# Fitting a minibinder to an Ectocarpus DEP domain protein

How do you grip a surface where greasy side chains sit right beside charged ones? Covering the greasy groups is favorable, but it can strip water from the neighboring charges, which then need new partners. That is the problem posed by this site on a DEP domain-containing protein from Ectocarpus.

The target sequence: MYSDDLKMDAQDIKEVANRMRRELEIVDRKYRLRTYPSCFVGSDAVQWMIKSGLASDVAGAEALGDLLIDHGVFFHVTRRHMFENRRLFYRFMHDRLED

The starting design, a helical minibinder of 81 residues: NENEKKALRVLKEQVEIIFEFAKLIFNGEFDDYKILIRKRRFERATKMVAKYSKSKKAKKIVEILKKGFDILVEMAERLLQ

The two are predicted to dock like this:
């Protein structure tokens, strides 16, 4: 969306989501007194987006992640954060990823 | 020029954000998280228009869109109370 040449339709979103699901480390993670199943880390996803050529910098990666959240691809595990280059936990929306 | 094309695409995105948000409000299909995401996406788009265009027209259009967007945010927040 903010990339000069990138247009994101439903098929592009599905393709990015499938790549993320395959390539990011998705594991159960603990924070304080809770275990969050099947999540990835925001900063890992930002690095992945840049290495994959989907974003040119952190600001572009964060914008892409917010777009993906808005389309229901994944969410912050407690729904308290947008997509950020931090050690925050995100989980894929199960029904969207089965497509 | 290419920067004007980019600014226009971002303006279109701002309109789409507003429209999709209005639909969510009309249908009652929103929560605090959807409001947060819409606010951040709109704010980023505002900065990107300013990055690509120094036009007074672009600035005025963004100001108008922001007023409309802020009304939707206020409406959504009151409905969640």
């Amino acid at each position: 969306m903010y990339s000069d040449d990138l247009k994101m339709d439903a098929q592009d979103i599905k393709e990015v989501a499938n790549r993320m699901r395959r390539e990011l480390e998705i594991v159960d993670r603990k924070y304080r007194l809770r275990t969050y199943p099947s999540c990835f880390v925001g900063s890992d996803a930002v690095q992945w987006m840049i290495k994959s050529g989907l974003a040119s910098d952190v600001a572009g990666a964060e914008a892409l992640g917010d777009l993906l959240i808005d389309h229901g691809v994944f969410f912050h595990v407690t729904r308290r954060h947008m997509f950020e280059n931090r050690r925050l936990f995100y989980r894929f929306m199960h029904d969207r990823l089965e497509d | 020029n290419e920067n004007e094309k980019k600014a226009l695409r971002v303006l279109k995105e701002q309109v789409e954000i507003i429209f999709e948000f209005a639909k969510l409000i009309f249908n009652g299909e929103f929560d605090d998280y959807k409001i947060l995401i819409r606010k951040r996406r709109f704010e980023r788009a505002t900065k990107m228009v300013a990055k690509y265009s120094k036009s007074k027209k672009a600035k005025k259009i963004v100001e108008i869109l922001k007023k409309g967007f802020d009304i939707l945010v206020e409406m959504a927040e009151r409905l969640l109370q």

Every structure and binding outcome here is computed, not measured in a lab. Each variant makes one edit to the template, meaning the best design so far, and is compared with it. The starting design has no reliable placement on the target, so its contacts are unknown.

## Variant 1: A45G

The binder's Ala45, in helix 2, has no established partner and loses its methyl group to become glycine. Is A45G a neutral change as far as binding goes?

Prediction: Yes, about neutral. The placement remains uncertain, so no contact explains the tolerance. The starting design stays as the template.

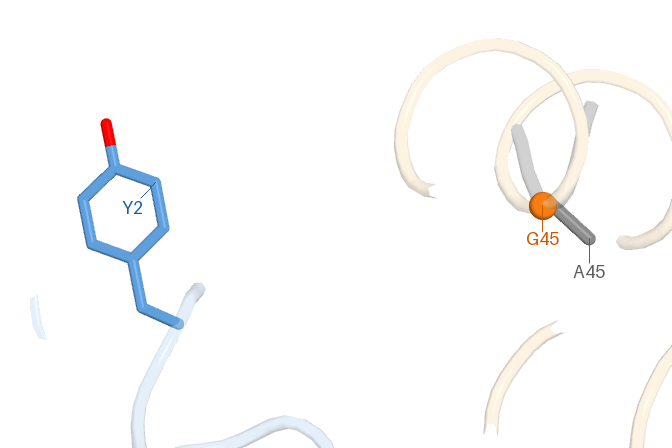
A45G is shown with the target's Tyr2, with the old side chain in gray, the new one in orange and target residues in blue. The close-ups each come from a single predicted structure, whose polar contacts are dashed; only those that persist from model to model count as bonds in the text.

## Variant 2: Y33N

The binder's Tyr33, also in helix 2 and without known contacts, trades its aromatic ring for a small amide. Up, down, or flat: binding after Y33N?

Prediction: Down. Asn33 has no dependable contacts to inspect, though the loss of a broad packing surface is a plausible cause.

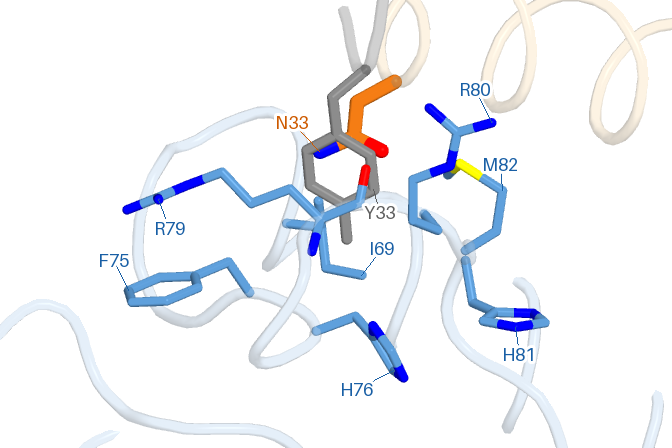
Y33N is shown with target residues including Ile69, Phe75, His76 and Arg79.

## Variant 3: M48I

Farther along helix 2, the binder's flexible Met48, its partners unknown, becomes branched isoleucine. With M48I, would the binder hold the target more firmly?

Prediction: No, about as firmly as before. The binder still finds no settled position. Both side chains are hydrophobic and similar in size, which may make them interchangeable here.

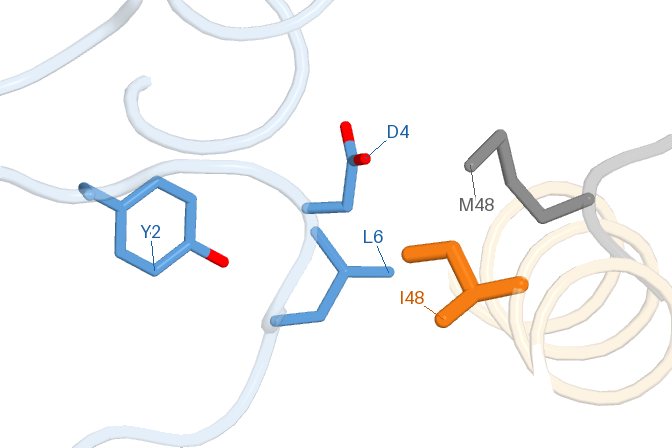
M48I is shown with the target's Tyr2, Asp4 and Leu6.

## Variant 4: Y33D

This edit replaces the binder's Tyr33, still without assigned contacts, with short, negatively charged aspartate. Would Y33D hurt the binder's grip?

Prediction: Yes, it would weaken binding. The docking stays unresolved. Since neutral asparagine also loses ground, the missing tyrosine is a likelier explanation than the added charge alone.

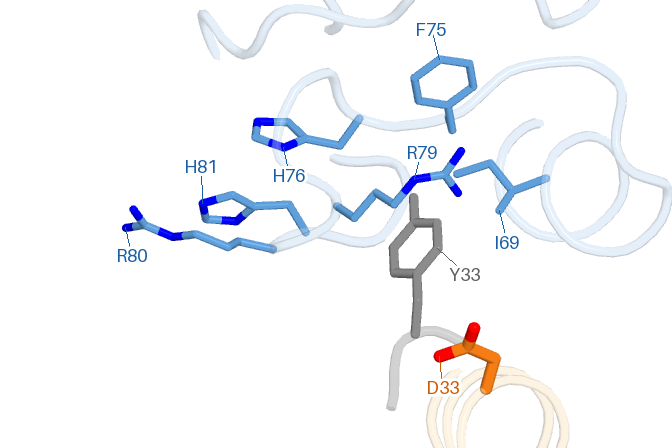
Y33D is shown with target residues including Ile69, His76, Arg79 and His81.

## Variant 5: Y33W

The same binder tyrosine now becomes tryptophan, a larger aromatic residue. Is Y33W neutral for binding?

Prediction: No, it's detrimental. Again there are no trustworthy contacts. Taken together, the three replacements suggest that tyrosine's particular shape or its hydroxyl matters, beyond simply having a ring.

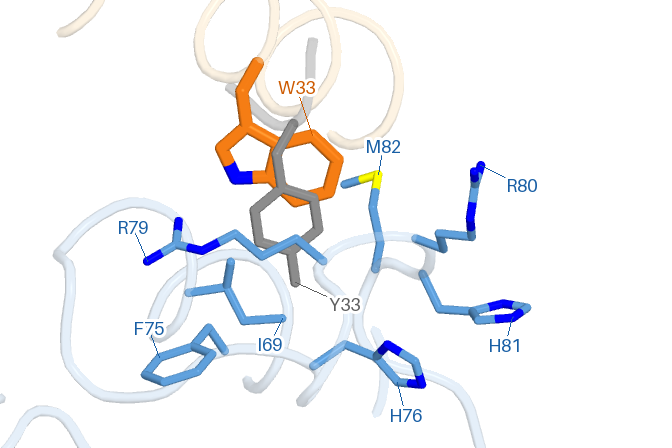
Y33W is shown with target residues including Ile69, Phe75, His76 and Met82.

## Variant 6: R44H

The binder's Arg44, in helix 2 with no defined partner, becomes histidine, which is shorter and mostly uncharged. Does binding go up, go down or stay flat after R44H?

Prediction: Down. Reach or positive charge may be what is lost, but the modelled complex is too uncertain to say which.

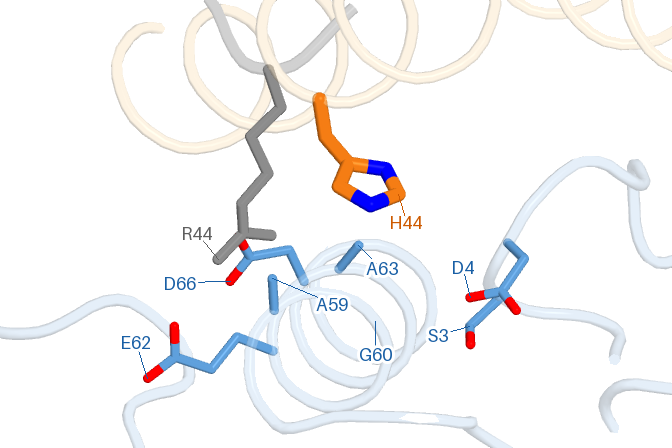
R44H is shown with target residues including Glu62, Ala63 and Asp66.

## Variant 7: L36Y

The binder's Leu36, another helix 2 residue with undetermined contacts, gives way to tyrosine. Would a binder carrying L36Y hold on more tightly?

Prediction: No, about as tightly as before. The position seems to tolerate a ring, although the placement is still in doubt. The edit is not kept.

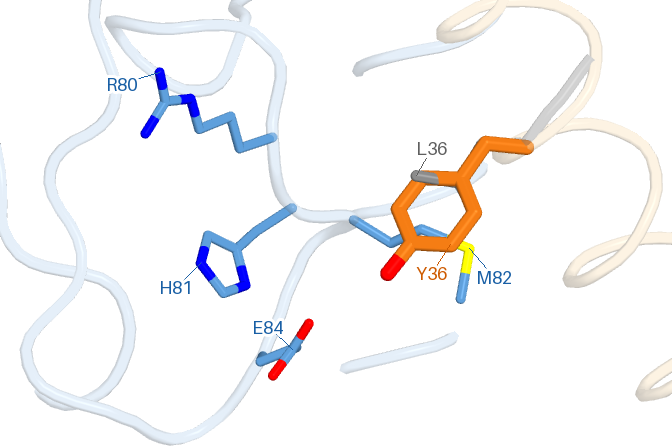
L36Y is shown with the target's Arg80, His81, Met82 and Glu84.

## Variant 8: R40I

The binder's Arg40, in helix 2, has no known partner. Isoleucine replaces its long, charged side chain with a hydrophobic one. Would R40I loosen the binder's hold?

Prediction: Yes, binding would weaken. No clear interface emerges. Isoleucine branches right next to the backbone, which may be awkward at this point in the helix.

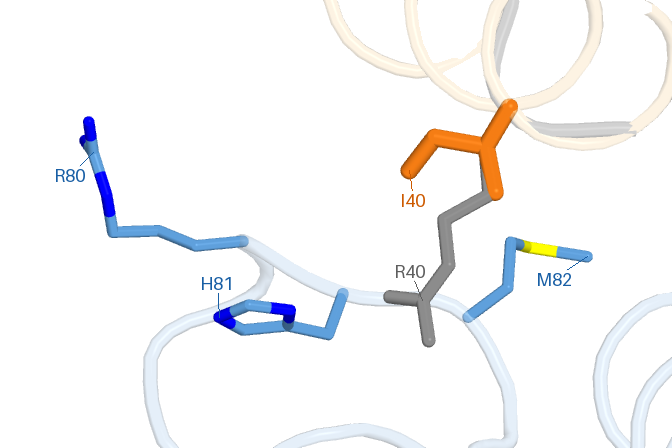
R40I is shown with the target's Arg80, His81 and Met82, with the old binder overlaid on the new pose.

## Variant 9: R40V

The same binder arginine becomes valine, one carbon smaller than isoleucine. Does R40V leave binding unchanged?

Prediction: No, it's detrimental. Contacts remain unreadable, but valine shares isoleucine's early branch, so bulk near the backbone or a weaker preference for helices could account for both results.

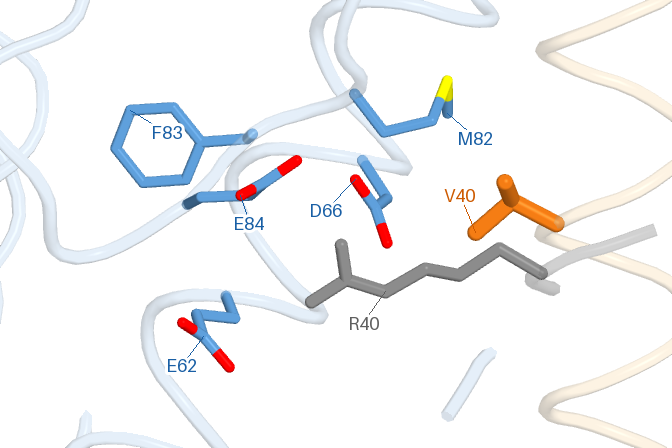
R40V is shown with target residues including Glu62, Asp66 and Met82.

## Variant 10: R41E

Next door in helix 2, the binder's Arg41, also without assigned contacts, reverses its charge to become glutamate. Up, down, or flat after R41E?

Prediction: Down. Repulsion from the target's acidic residues is a reasonable guess, though there is no settled complex to confirm it.

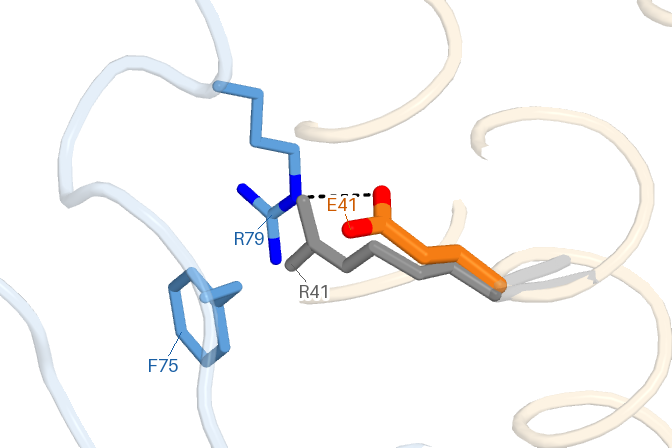
R41E is shown with the target's Phe75 and Arg79, with the old binder overlaid on the new pose.

## Variant 11: I37P

The binder's Ile37, whose partners are also undetermined, becomes proline within helix 2. Would I37P give a firmer hold?

Prediction: No, a less firm one. The placement stays ambiguous. Proline cannot donate a backbone hydrogen bond, so it may distort the helix while also removing useful hydrophobic surface.

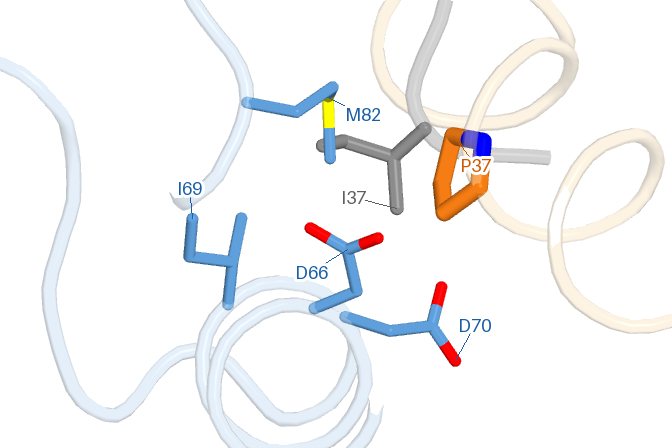
I37P is shown with the target's Asp66, Ile69, Asp70 and Met82.

## Variant 12: A45D

The binder's Ala45, still with no identified partner, becomes negatively charged aspartate. Would A45D hurt the grip?

Prediction: No, binding should hold steady. Contacts cannot be assigned, but tolerance of both glycine and aspartate suggests that little depends on this side chain. The template is still the starting design.

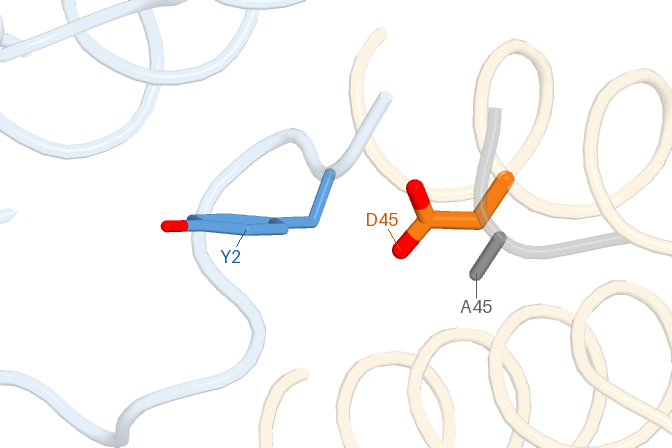
A45D is shown with the target's Tyr2.

## Variant 13: R40A

The binder's Arg40, its contacts unknown, is trimmed to the single methyl group of alanine. Is R40A a neutral change?

Prediction: No, it's highly beneficial. The binder now takes a well-defined position, with Ala40 resting against the target's Met82. This variant becomes the template.

The likely reason is fit. Alanine is small and favors helices, so it may let helix 2 lie close against the methionine, where long arginine or branched isoleucine and valine would get in the way. Removing the charge cannot be the whole story, because those two branched residues remove it too.

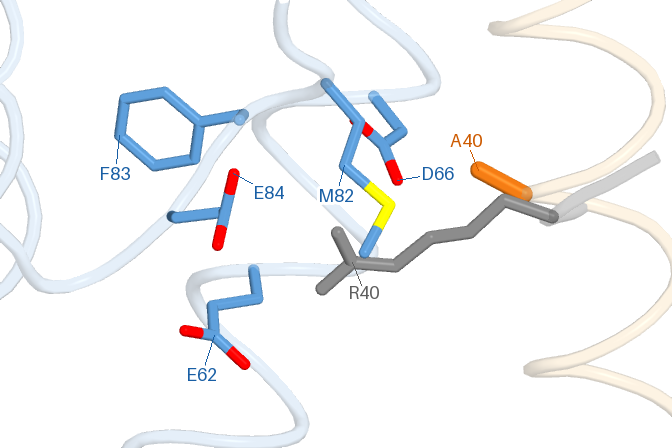
R40A is shown with target residues including Glu62, Asp66, Met82 and Phe83.

## Variant 14: I37K

In the new template, the binder's Ile37 nestles against the target's Ile69, Asp70 and Met82. Lysine puts a positive charge in its place. Is binding up, down, or flat after I37K?

Prediction: Sharply down. The binder loses its defined placement. Although the target's Asp70 offers a possible charge partner, that probably cannot repay the cost of pushing a charge between two hydrophobic side chains and giving up isoleucine's packing.

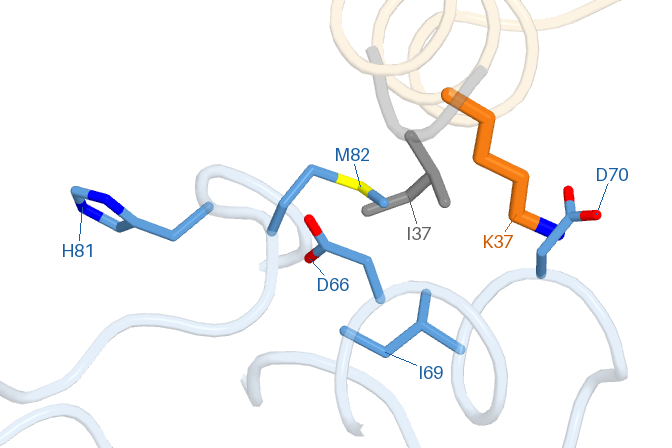
I37K is shown with target residues including Ile69, Asp70 and Met82.

## Variant 15: Y52K

The binder's Tyr52, toward the end of helix 2, only grazes the target's Asp4. With lysine there instead, would the binder hold on more firmly?

Prediction: Yes, more firmly. Lys52 makes no persistent contact with the target, so direct contacts don't explain the gain. A longer-range attraction to the acidic target is one possibility. Y52K joins R40A in the template.

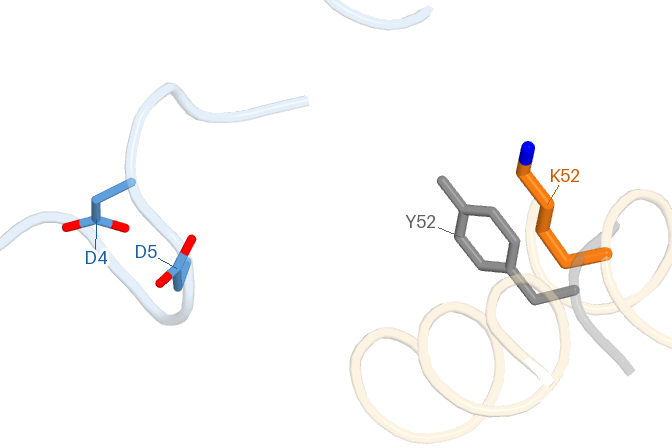
Y52K is shown with the target's Asp4 and Asp5.

## Variant 16: A40R

The binder's Ala40, which sits against the target's Met82, returns to arginine while Lys52 stays. Would A40R hurt the binder's grip?

Prediction: Yes, it would weaken binding greatly. The complex becomes uncertain again, supporting the idea that this spot has little room. Lys52 does not compensate, and the template keeps Ala40.

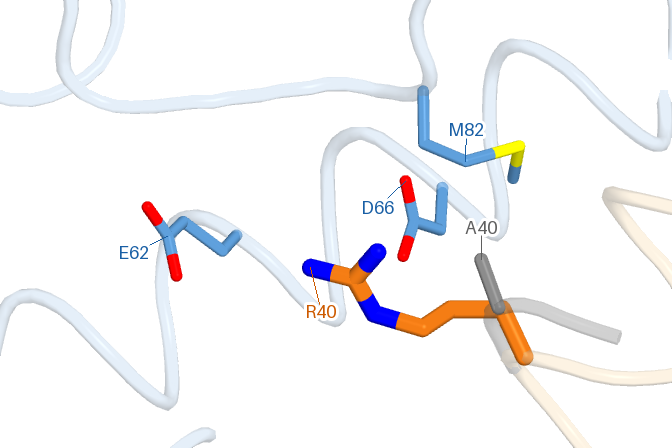
A40R is shown with the target's Glu62, Asp66 and Met82.

## Variant 17: I37K

The binder's Ile37 still touches the target's Ile69, Asp70 and Met82. Is swapping it for lysine neutral in a template that carries Lys52?

Prediction: No, it's strongly detrimental. Once more the binder has no reliable position. The same result in two backgrounds suggests a need for hydrophobic packing at position 37.

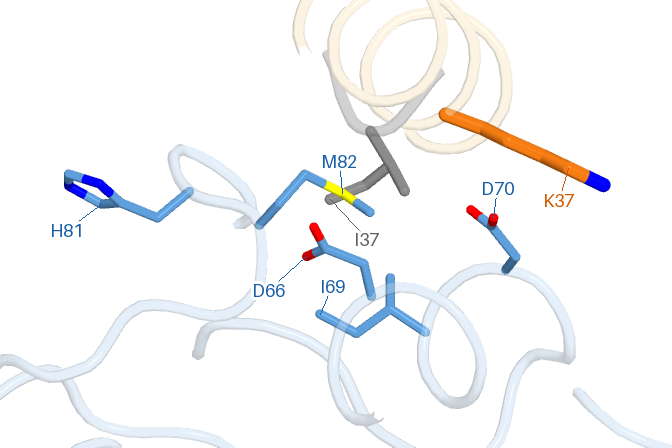
I37K is shown with the target's Asp66, Ile69, Asp70, His81 and Met82.

## Variant 18: D70E

The binder's own Asp70, distinct from the target residue of that number, lies in helix 3 and has no lasting target contact. Glutamate lengthens it by one carbon. Up, down, or flat: binding after D70E?

Prediction: Flat. Glu70 does not engage the target either, and keeping the same charge away from the interface probably changes little. The template stays as it is.

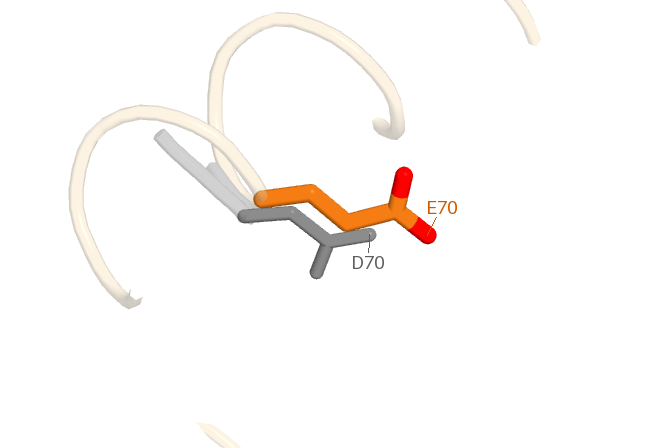
D70E is shown on the binder, with no target residue close enough to draw.

## The best design and what this target wants

The best design carries R40A and Y52K. It is predicted to bind far better than the start, with a confidently modelled interface.

Its sequence: NENEKKALRVLKEQVEIIFEFAKLIFNGEFDDYKILIRKARFERATKMVAKKSKSKKAKKIVEILKKGFDILVEMAERLLQ

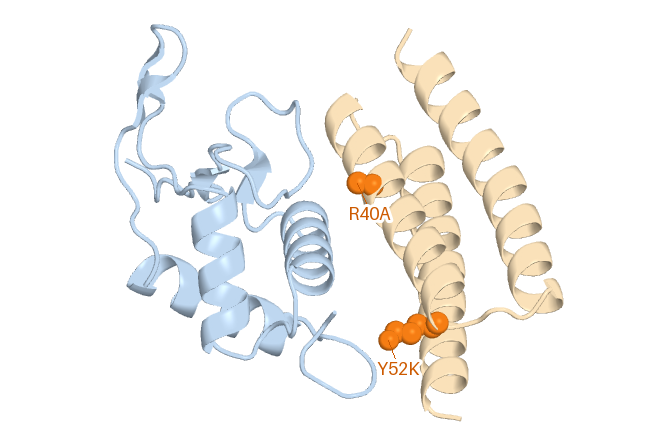
The whole final complex is shown with the target in pale blue, the binder in pale orange and the side chains changed by R40A and Y52K as orange spheres.

The predictions favor a helix that lays a compact hydrophobic patch over the target's Met82. The binder's Leu36, Ile37 and Ala40 all meet that residue, and Ile37 also reaches the target's Ile69 and Asp70. Position 40 does best with small alanine, and position 37 prefers isoleucine to lysine or proline.

Beside this patch, the models favor tyrosine at binder position 33. It lies against the target's Ile69, Phe75, His76 and Arg79, and hydrogen bonds to the backbone of His76 and His81. That combination may explain why asparagine, aspartate and tryptophan all fall short.

The target's acidic helix appears to want long, positive side chains. The binder's Arg38 and Arg41 form salt bridges with the target's Asp70. The binder's Arg44 pairs with the target's Glu62 and Asp66 and hydrogen bonds to its Phe83 backbone. These contacts fit the losses from R41E and R44H, although those edits, like the ones at position 33, are tested only before the binder has a settled placement. Arg38 is never varied, nor is the binder's Lys12 in helix 1, which sits near the like charge of the target's Lys7.

Overall, the predictions favor a binder with Tyr33, hydrophobic residues at 36 and 37, alanine at 40, arginines facing the acids and lysine at the outlying position 52. They argue against long or branched side chains at 40, lysine or proline at 37, and giving up the positive charge at 41 or 44.